Side-chain changes in a nanobody directed at an actinomycete VOC domain protein

The target was an actinomycete protein containing a vicinal oxygen chelate (VOC) domain. The site addressed by the binder, a nanobody, consisted mainly of loops and strands beside a short stretch of helix, and it mixed nonpolar side chains with charged ones.

Target sequence: MSDTPDVGFNGVHHLSLTVTDLEASVAWYQRVFRTERLDVKIPHYGRKETGYSVLLPEPRSGLIFGLHTNTGNRGEPFDEARTGLDHVSFSVASRDDLVAWTVWLDSLGIDHTGVVDETDPIVYSTVVFRDPDNIQLELIVAS

Starting nanobody sequence: DVQLVESGGGLVQPGGSLRLSCAASESISNFKLLAWYRQGPGEQRELVAVIFLNGDALYADSVKGRFTISRDNAKNMVYLLMSNLRPEDTAVYYCNRLTDDPWGQGTQVTVSS

This is the structural model for those sequences.
């Protein structure tokens, strides 16, 4: 029997994003992902004066989007070339779900890549689009 | 579709307590999120409490510290324990699993002296 503690986790609990216009982004994420809004302001741990987050539970996955204000944010768009986050990827069940997402995004007037199919290193398909701050969002199915 | 039936509402004085119940038509053991909402007179429906499959809970600031959401998977029940009730808590209360499921009839809570 190993002396190593059982150290694991159960997936991603929440995704926290700093945004330039909190209420605009809340509206955008609620519309695009059909989330709820929990009317709560969560101060930044240990940095209460720098801002707070609002929580948007996504009902199908259980994922929470946390959208943050931050007094250090100078209004710059997201740039994946900076150290930090490159993109966020959400799995869907099938390629048909990806097609449905493209129809949904079209109905909202949101530019996207369409369904892109790849075979190397494995078979997978994606749809990529951007939030109001240019944060890169991806939907994926992999076989 | 899952049917969720609310009960336990009533007339209560400020500072009072009520426990709302929500009975599900099928097992809730696999429901990732369960929630209580409320809709006051002339207001939009608002989310007040969420409980996760693992039992963690989140609350709107307006009810934090006064309301407790819980779930009993063996009985297929979700509860909302409301204490220190205020007139602004007057609303029809609904439970739902944060999906496109139909809304129930709700249960009326009236906080008045």

All structures and binding changes were computed by a model, not measured. Residues were numbered sequentially along each chain, not by an antibody scheme. Each trial was made on the best design so far, the incumbent, and compared with it. All edits were to the binder, whose complementarity-determining regions are called CDR1, CDR2 and CDR3.

Trial 1 introduced p.Leu98Lys in CDR3, and the variant was predicted to bind worse. Leu98 had packed against target Glu36 and Pro59, whereas the lysine variant could not be placed reliably. Although lysine might have paired with the glutamate, losing a nonpolar partner for the proline ring probably cost more.

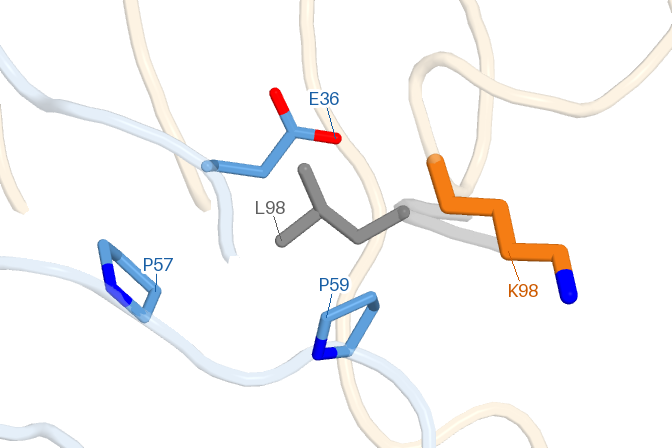
The p.Leu98Lys edit, with the old side chain in gray, the new one in orange, and target Glu36, Pro57 and Pro59 in blue. These views use one predicted model apiece and draw its polar contacts as dashes; the text goes by what most predictions agree on, which may be fewer bonds.

Trial 2, p.Lys32Tyr in CDR1, left the nanobody less likely to bind, by the model. Lys32 had only grazed target Ser61 and Gly62. With no dependable pose for the variant, these faint contacts did not explain the loss.

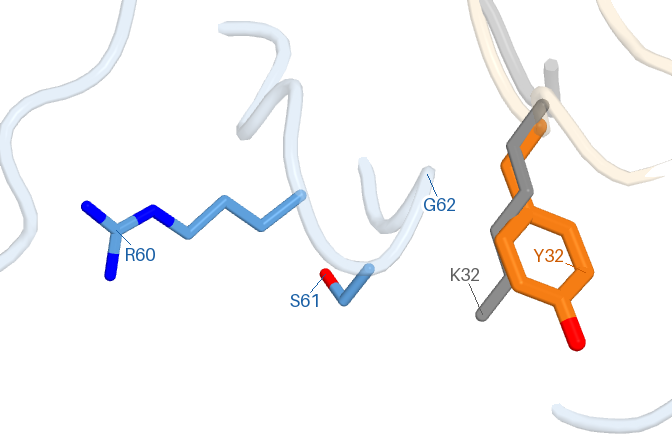
The p.Lys32Tyr edit beside target Arg60, Ser61 and Gly62.

In trial 3, p.Leu58Val in CDR2 gave worse predicted binding. Leu58 had rested against target Leu38 and Leu55. Valine, one carbon shorter, may have fallen short of this hydrophobic pair, although the variant's placement was too uncertain to show it.

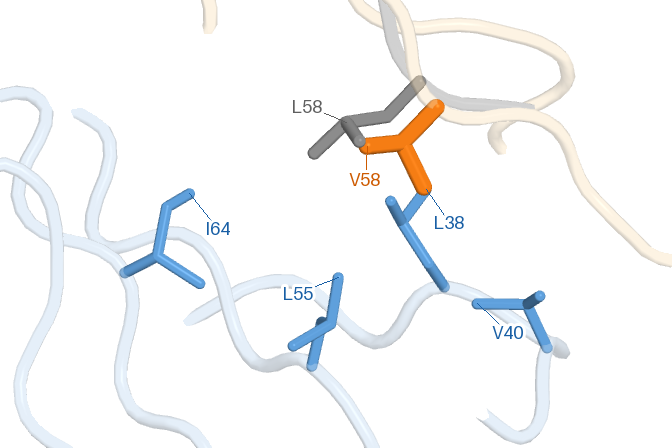
The p.Leu58Val edit with target Leu38, Val40, Leu55 and Ile64.

Trial 4 combined p.Asn54Ser in CDR2 with p.Leu98Ile, and the pair was predicted to bind worse. Asn54 had made no lasting contact, while Leu98 had lain against target Glu36 and Pro59. The model found no convincing arrangement for the variant, and the loss could not be assigned to either edit.

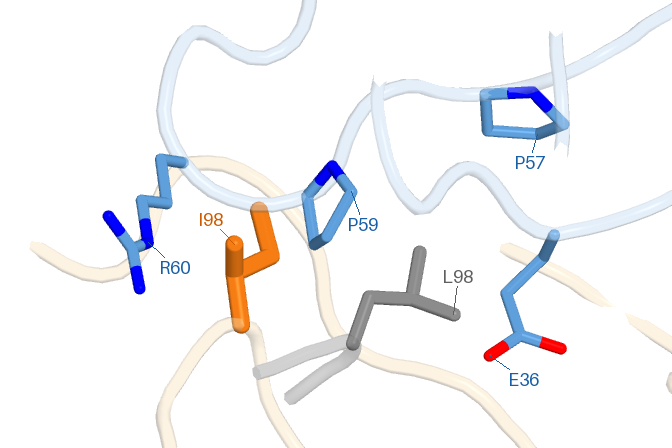
The p.Leu98Ile edit, overlaid on the earlier design's pose, with target Glu36, Pro57, Pro59 and Arg60.

Trial 5 brought together p.Leu33Glu in CDR1, p.Phe52Lys in CDR2 and p.Arg97Phe in CDR3; by the model, this design was less likely to bind. Leu33 had packed against target Gly62 and Phe52 against target Ile64, while Arg97 had just brushed target Pro59. No reliable pose emerged. Charged groups are costly to remove from water, so placing them at formerly nonpolar contacts was a plausible cause.

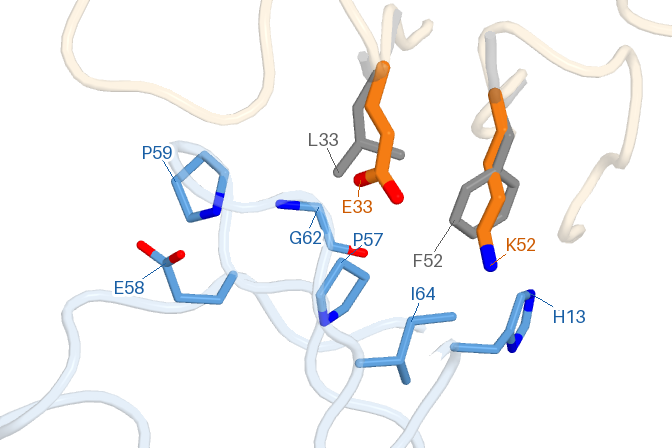
The p.Leu33Glu and p.Phe52Lys edits, overlaid on the earlier design's pose, near target Pro57, Pro59, Gly62 and Ile64.

With p.Leu98Val, trial 6 was predicted to bind worse, and the starting design remained the incumbent. Valine kept the hydrophobic character of leucine but may have lacked its reach toward target Glu36 and Pro59. Its own contacts could not be established.

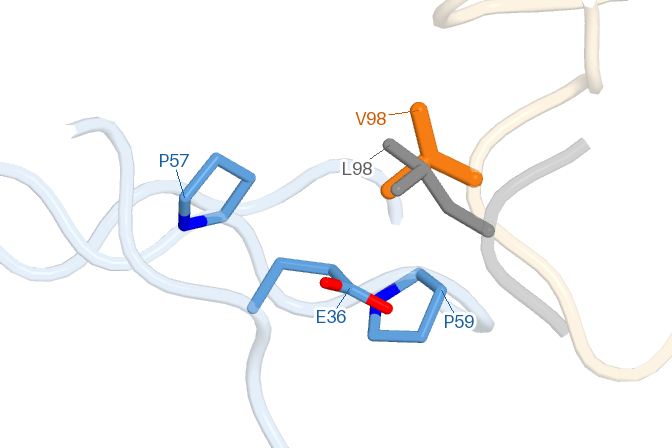
The p.Leu98Val edit beside target Glu36, Pro57 and Pro59.

Trial 7 introduced p.Asp56Glu in CDR2, and the variant was predicted to bind better. Asp56 had lacked a steady partner, whereas Glu56 hydrogen-bonded to target His13 and packed against it. The charge was unchanged, so the extra methylene probably served to bring the carboxylate within reach of the histidine. Elsewhere, binder Leu33 gained packing against target Pro59 and loosened at Gly62, binder Asp100 gained a salt bridge with target Arg34, and binder Leu58 lost its packing against target Leu55. The edit was carried forward.

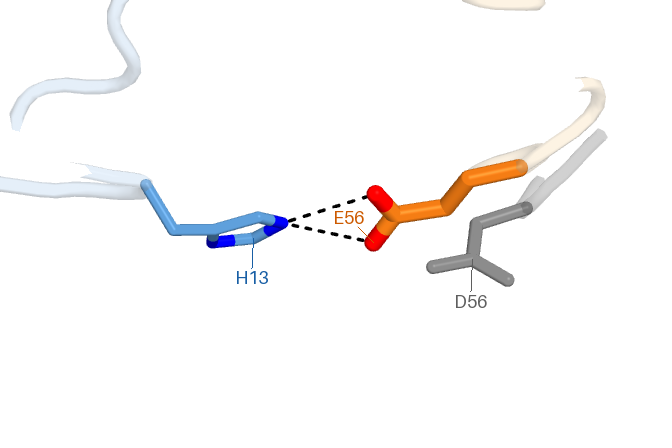
The p.Asp56Glu edit beside target His13.

Trial 8 combined p.Leu33Ile, p.Phe52Leu and p.Leu98Ile, which made the nanobody more likely to bind, by the model. In the incumbent, Leu33 had lain against target Pro57 and Pro59; Ile33 kept both and added Gly62. Leu98 had by then packed only against target Pro59, and Ile98 extended this to Thr35 and Glu36. By contrast, Phe52 had pressed on target Gly62 and Ile64, while Leu52 merely skimmed His13 and Ile64. Binder Leu58 lost its packing against target Leu38, and framework Glu46 no longer sat close to the like charge of target Asp39.

Isoleucine branches nearer the backbone than leucine, a shape that may have suited the surface around the prolines. No edit could be credited alone, however, and p.Leu98Ile had been part of a losing pair in trial 4, so its value may have depended on its neighbours. All three edits entered the incumbent.

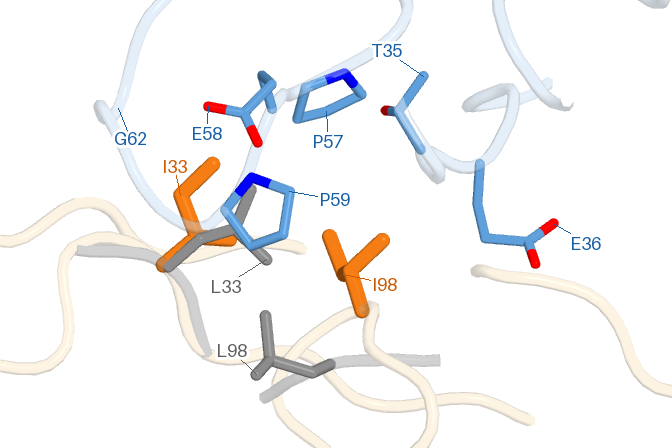
The p.Leu98Ile and p.Leu33Ile edits, with the old binder overlaid on the new pose, near target Thr35, Glu36, Pro57, Pro59 and Gly62.

In trial 9, p.Lys32Asn, p.Ile33Val and p.Ile98Tyr together gave far worse predicted binding. Lys32 had come to rest against target Arg60 and Ser61, and the two isoleucines had shared target Pro59. The variant had no trustworthy pose. Shortening two side chains while enlarging the third may have spoiled the fit around this target loop.

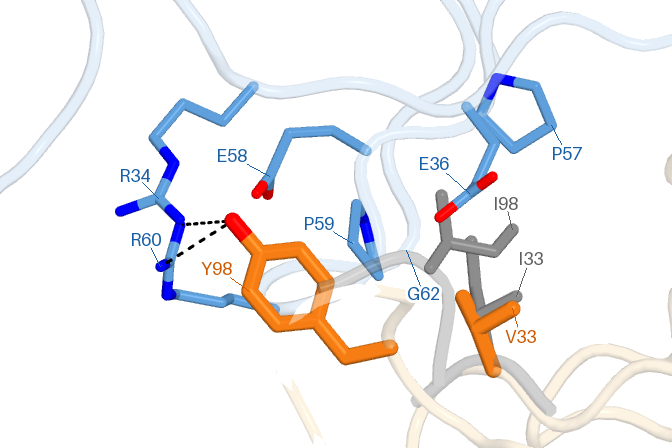
The p.Ile98Tyr and p.Ile33Val edits with target Glu36, Pro57, Pro59 and Gly62.

Trial 10 paired p.Thr99Arg with p.Asp100Tyr in CDR3, and the design was predicted to bind better. Thr99 had packed against target Pro59. Arg99 instead hydrogen-bonded to the backbone of target Gln30 and Thr35 and lay against Glu36. Asp100 had retained only a marginal contact with target Arg34, and Tyr100 took up packing against Pro59. Arginine's long side chain can donate hydrogen bonds to distant backbone carbonyls, and aromatic rings pack well on proline, so the pair may have added a polar anchor while keeping the proline covered. Their contributions were not separated, and both were retained.

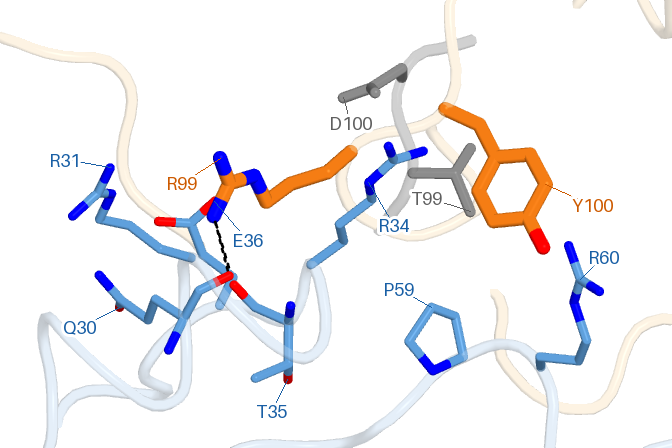
The p.Thr99Arg and p.Asp100Tyr edits with target Gln30, Arg34, Thr35, Glu36 and Pro59.

Trial 11, p.Leu52Val, left the nanobody far less likely to bind, by the model. Leu52 had touched target Ile64 only lightly, and Val52 made no persistent contact. So small a change in contacts did not account for so large a loss. Leucine may have helped to shape CDR2 or to support neighbouring side chains.

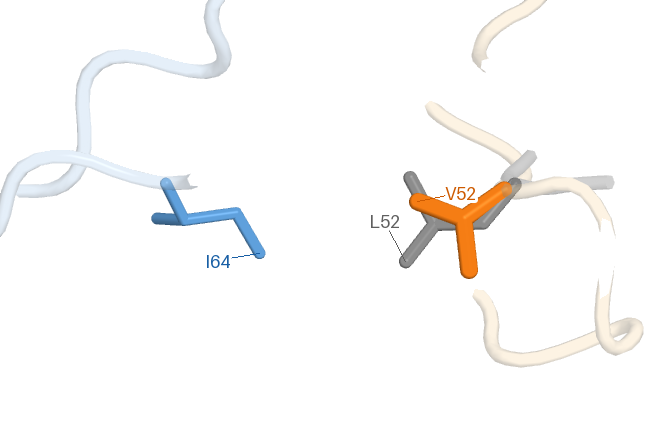
The p.Leu52Val edit beside target Ile64.

Trial 12 introduced p.Ile33Tyr, p.Leu52Tyr and the CDR2 edit p.Tyr59Trp, and predicted binding was much worse. Ile33 had fitted against target Pro57, Pro59 and Gly62, while Leu52 had grazed target Ile64 and Tyr59 target Leu38 and Val40. Every replacement was larger, which suggested crowding, but the model settled on no pose that could confirm this.

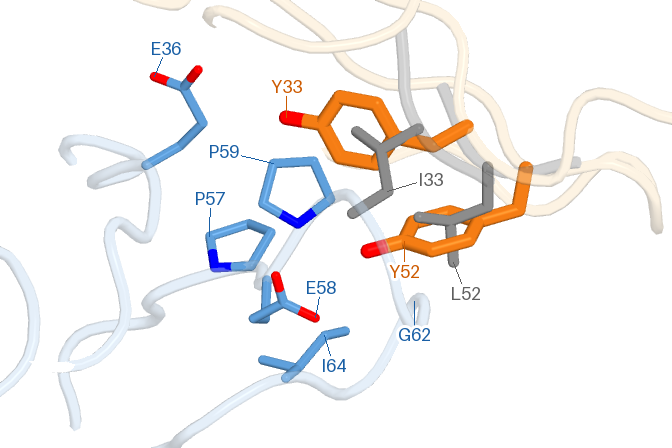
The p.Ile33Tyr and p.Leu52Tyr edits with target Pro57, Pro59, Gly62 and Ile64.

With p.Tyr59Ala and p.Tyr100Leu, trial 13 was predicted to bind far worse. Ala59 brushed target Leu38 and Val40 much as Tyr59 had, whereas Leu100 lost the packing of Tyr100 against target Pro59 and found no stable substitute. This pointed toward the ring at position 100, although removing the ring of binder Tyr59 could also have unsettled the nanobody itself.

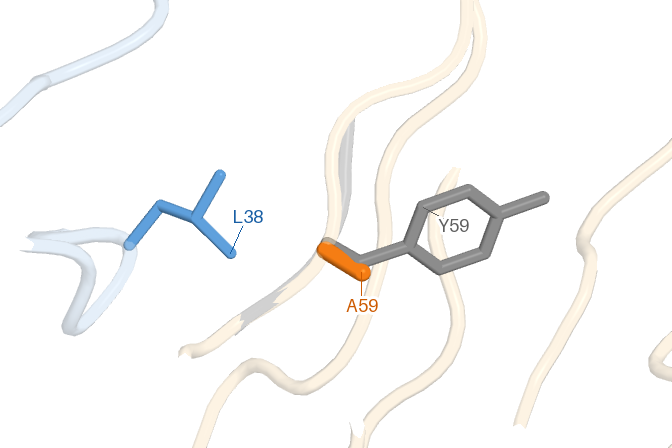
The p.Tyr59Ala edit beside target Leu38.

In trial 14, p.Ile33Lys made binding far less likely, by the model. The variant could not be positioned with confidence. Target Pro57, Pro59 and Gly62, against which Ile33 had packed, offered no charge to compensate a lysine. As a lone edit, this was the most direct evidence that position 33 favored a nonpolar side chain over a charged one.

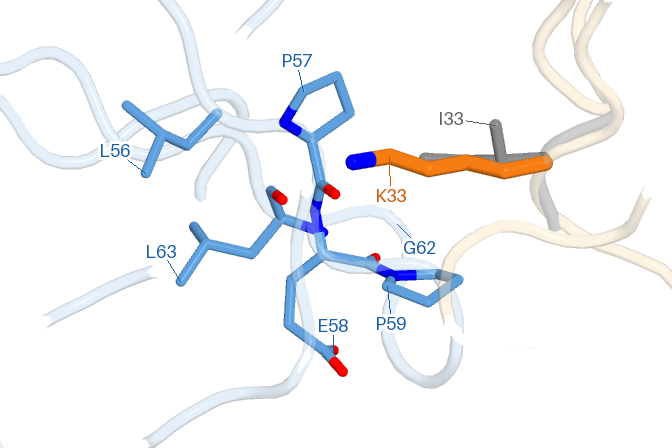
The p.Ile33Lys edit, overlaid on the earlier design's pose, with target Pro57, Glu58, Pro59 and Gly62.

Trial 15 combined p.Ile33Thr, p.Leu52Ile and p.Tyr59Ile, and the result was predicted to bind much worse. The new contacts were unresolved. Threonine would have brought a hydroxyl to the target prolines that Ile33 had covered, but the edits at binder positions 52 and 59, previously in light contact with the target, might also have contributed.

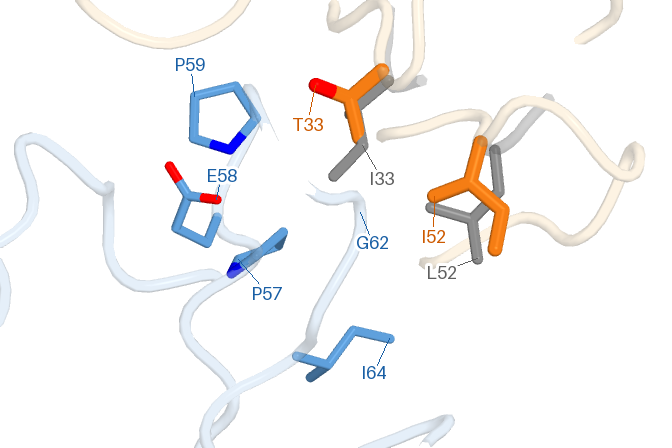
The p.Ile33Thr and p.Leu52Ile edits, overlaid on the earlier design's pose, with target Pro57, Pro59, Gly62 and Ile64.

Trial 16 paired p.Ile33Tyr with p.Leu52Ile; by the model, the variant was far less likely to bind. It yielded no credible pose. Tyrosine may have been too bulky for the place Ile33 had occupied beside target Pro57, Pro59 and Gly62. Equally, isoleucine at position 52, near target Ile64, shared the early branching of the valine that had fared poorly there alone.

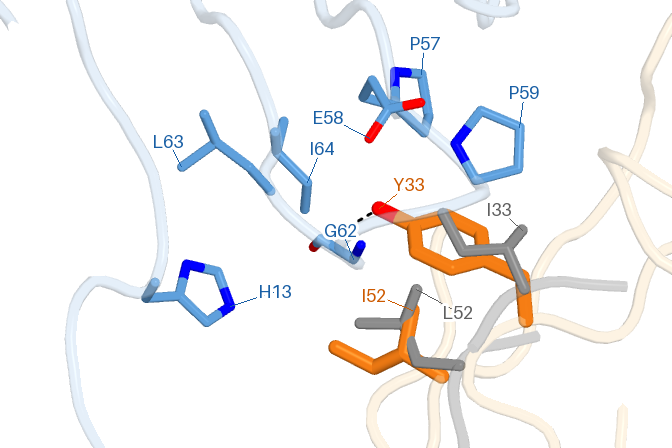
The p.Ile33Tyr and p.Leu52Ile edits with target His13, Pro57, Pro59, Gly62 and Ile64.

The best design overall was that of trial 10, carrying p.Leu33Ile, p.Phe52Leu, p.Asp56Glu, p.Leu98Ile, p.Thr99Arg and p.Asp100Tyr. It was predicted to bind far better than the starting nanobody, and its interface was modelled with moderate confidence.

Final nanobody sequence: DVQLVESGGGLVQPGGSLRLSCAASESISNFKILAWYRQGPGEQRELVAVILLNGEALYADSVKGRFTISRDNAKNMVYLLMSNLRPEDTAVYYCNRIRYDPWGQGTQVTVSS

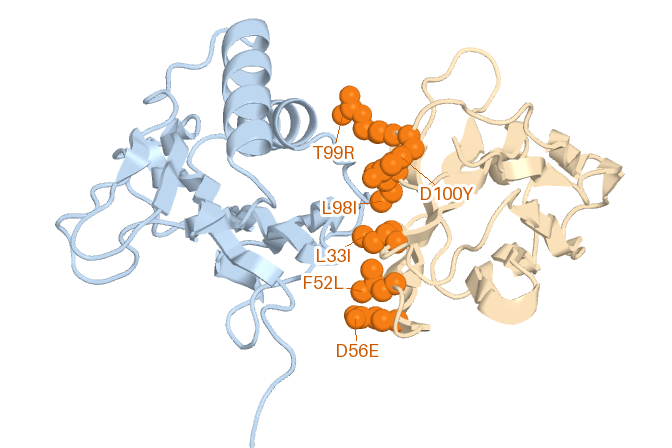
The whole final complex, with the target in pale blue, the binder in pale orange and the side chains that differ from the start as orange spheres.

Taken together, the predictions favored a binder that covered target Pro57 and Pro59 with medium-sized aliphatic side chains, best represented by isoleucine at positions 33 and 98, and laid an aromatic ring at position 100 against Pro59. Around this patch they favored long polar side chains: glutamate at 56 to reach target His13, and arginine at 99 to reach the backbone of target Gln30 and Thr35. Leucine was preferred to valine at 52 despite its slight contact.

Unedited residues carried the rest of the modelled interface. Binder Lys32 lay against target Ser61, and binder Val50 against target Pro57. In the framework, Tyr37 hydrogen-bonded to target Glu36, Leu47 packed against target Glu36 and Leu38, and Asp61 hydrogen-bonded to the backbone of target Asp39 and Lys41 while resting on Val40.

The predictions for single edits argued against lysine at binder position 33 or 98, valine at 52, 58 or 98, and tyrosine at 32. Less certainly, because the edits came in groups, they also disfavored tyrosine at 33 or 98, smaller or acidic side chains at 33, and loss of the tyrosines at 59 and 100.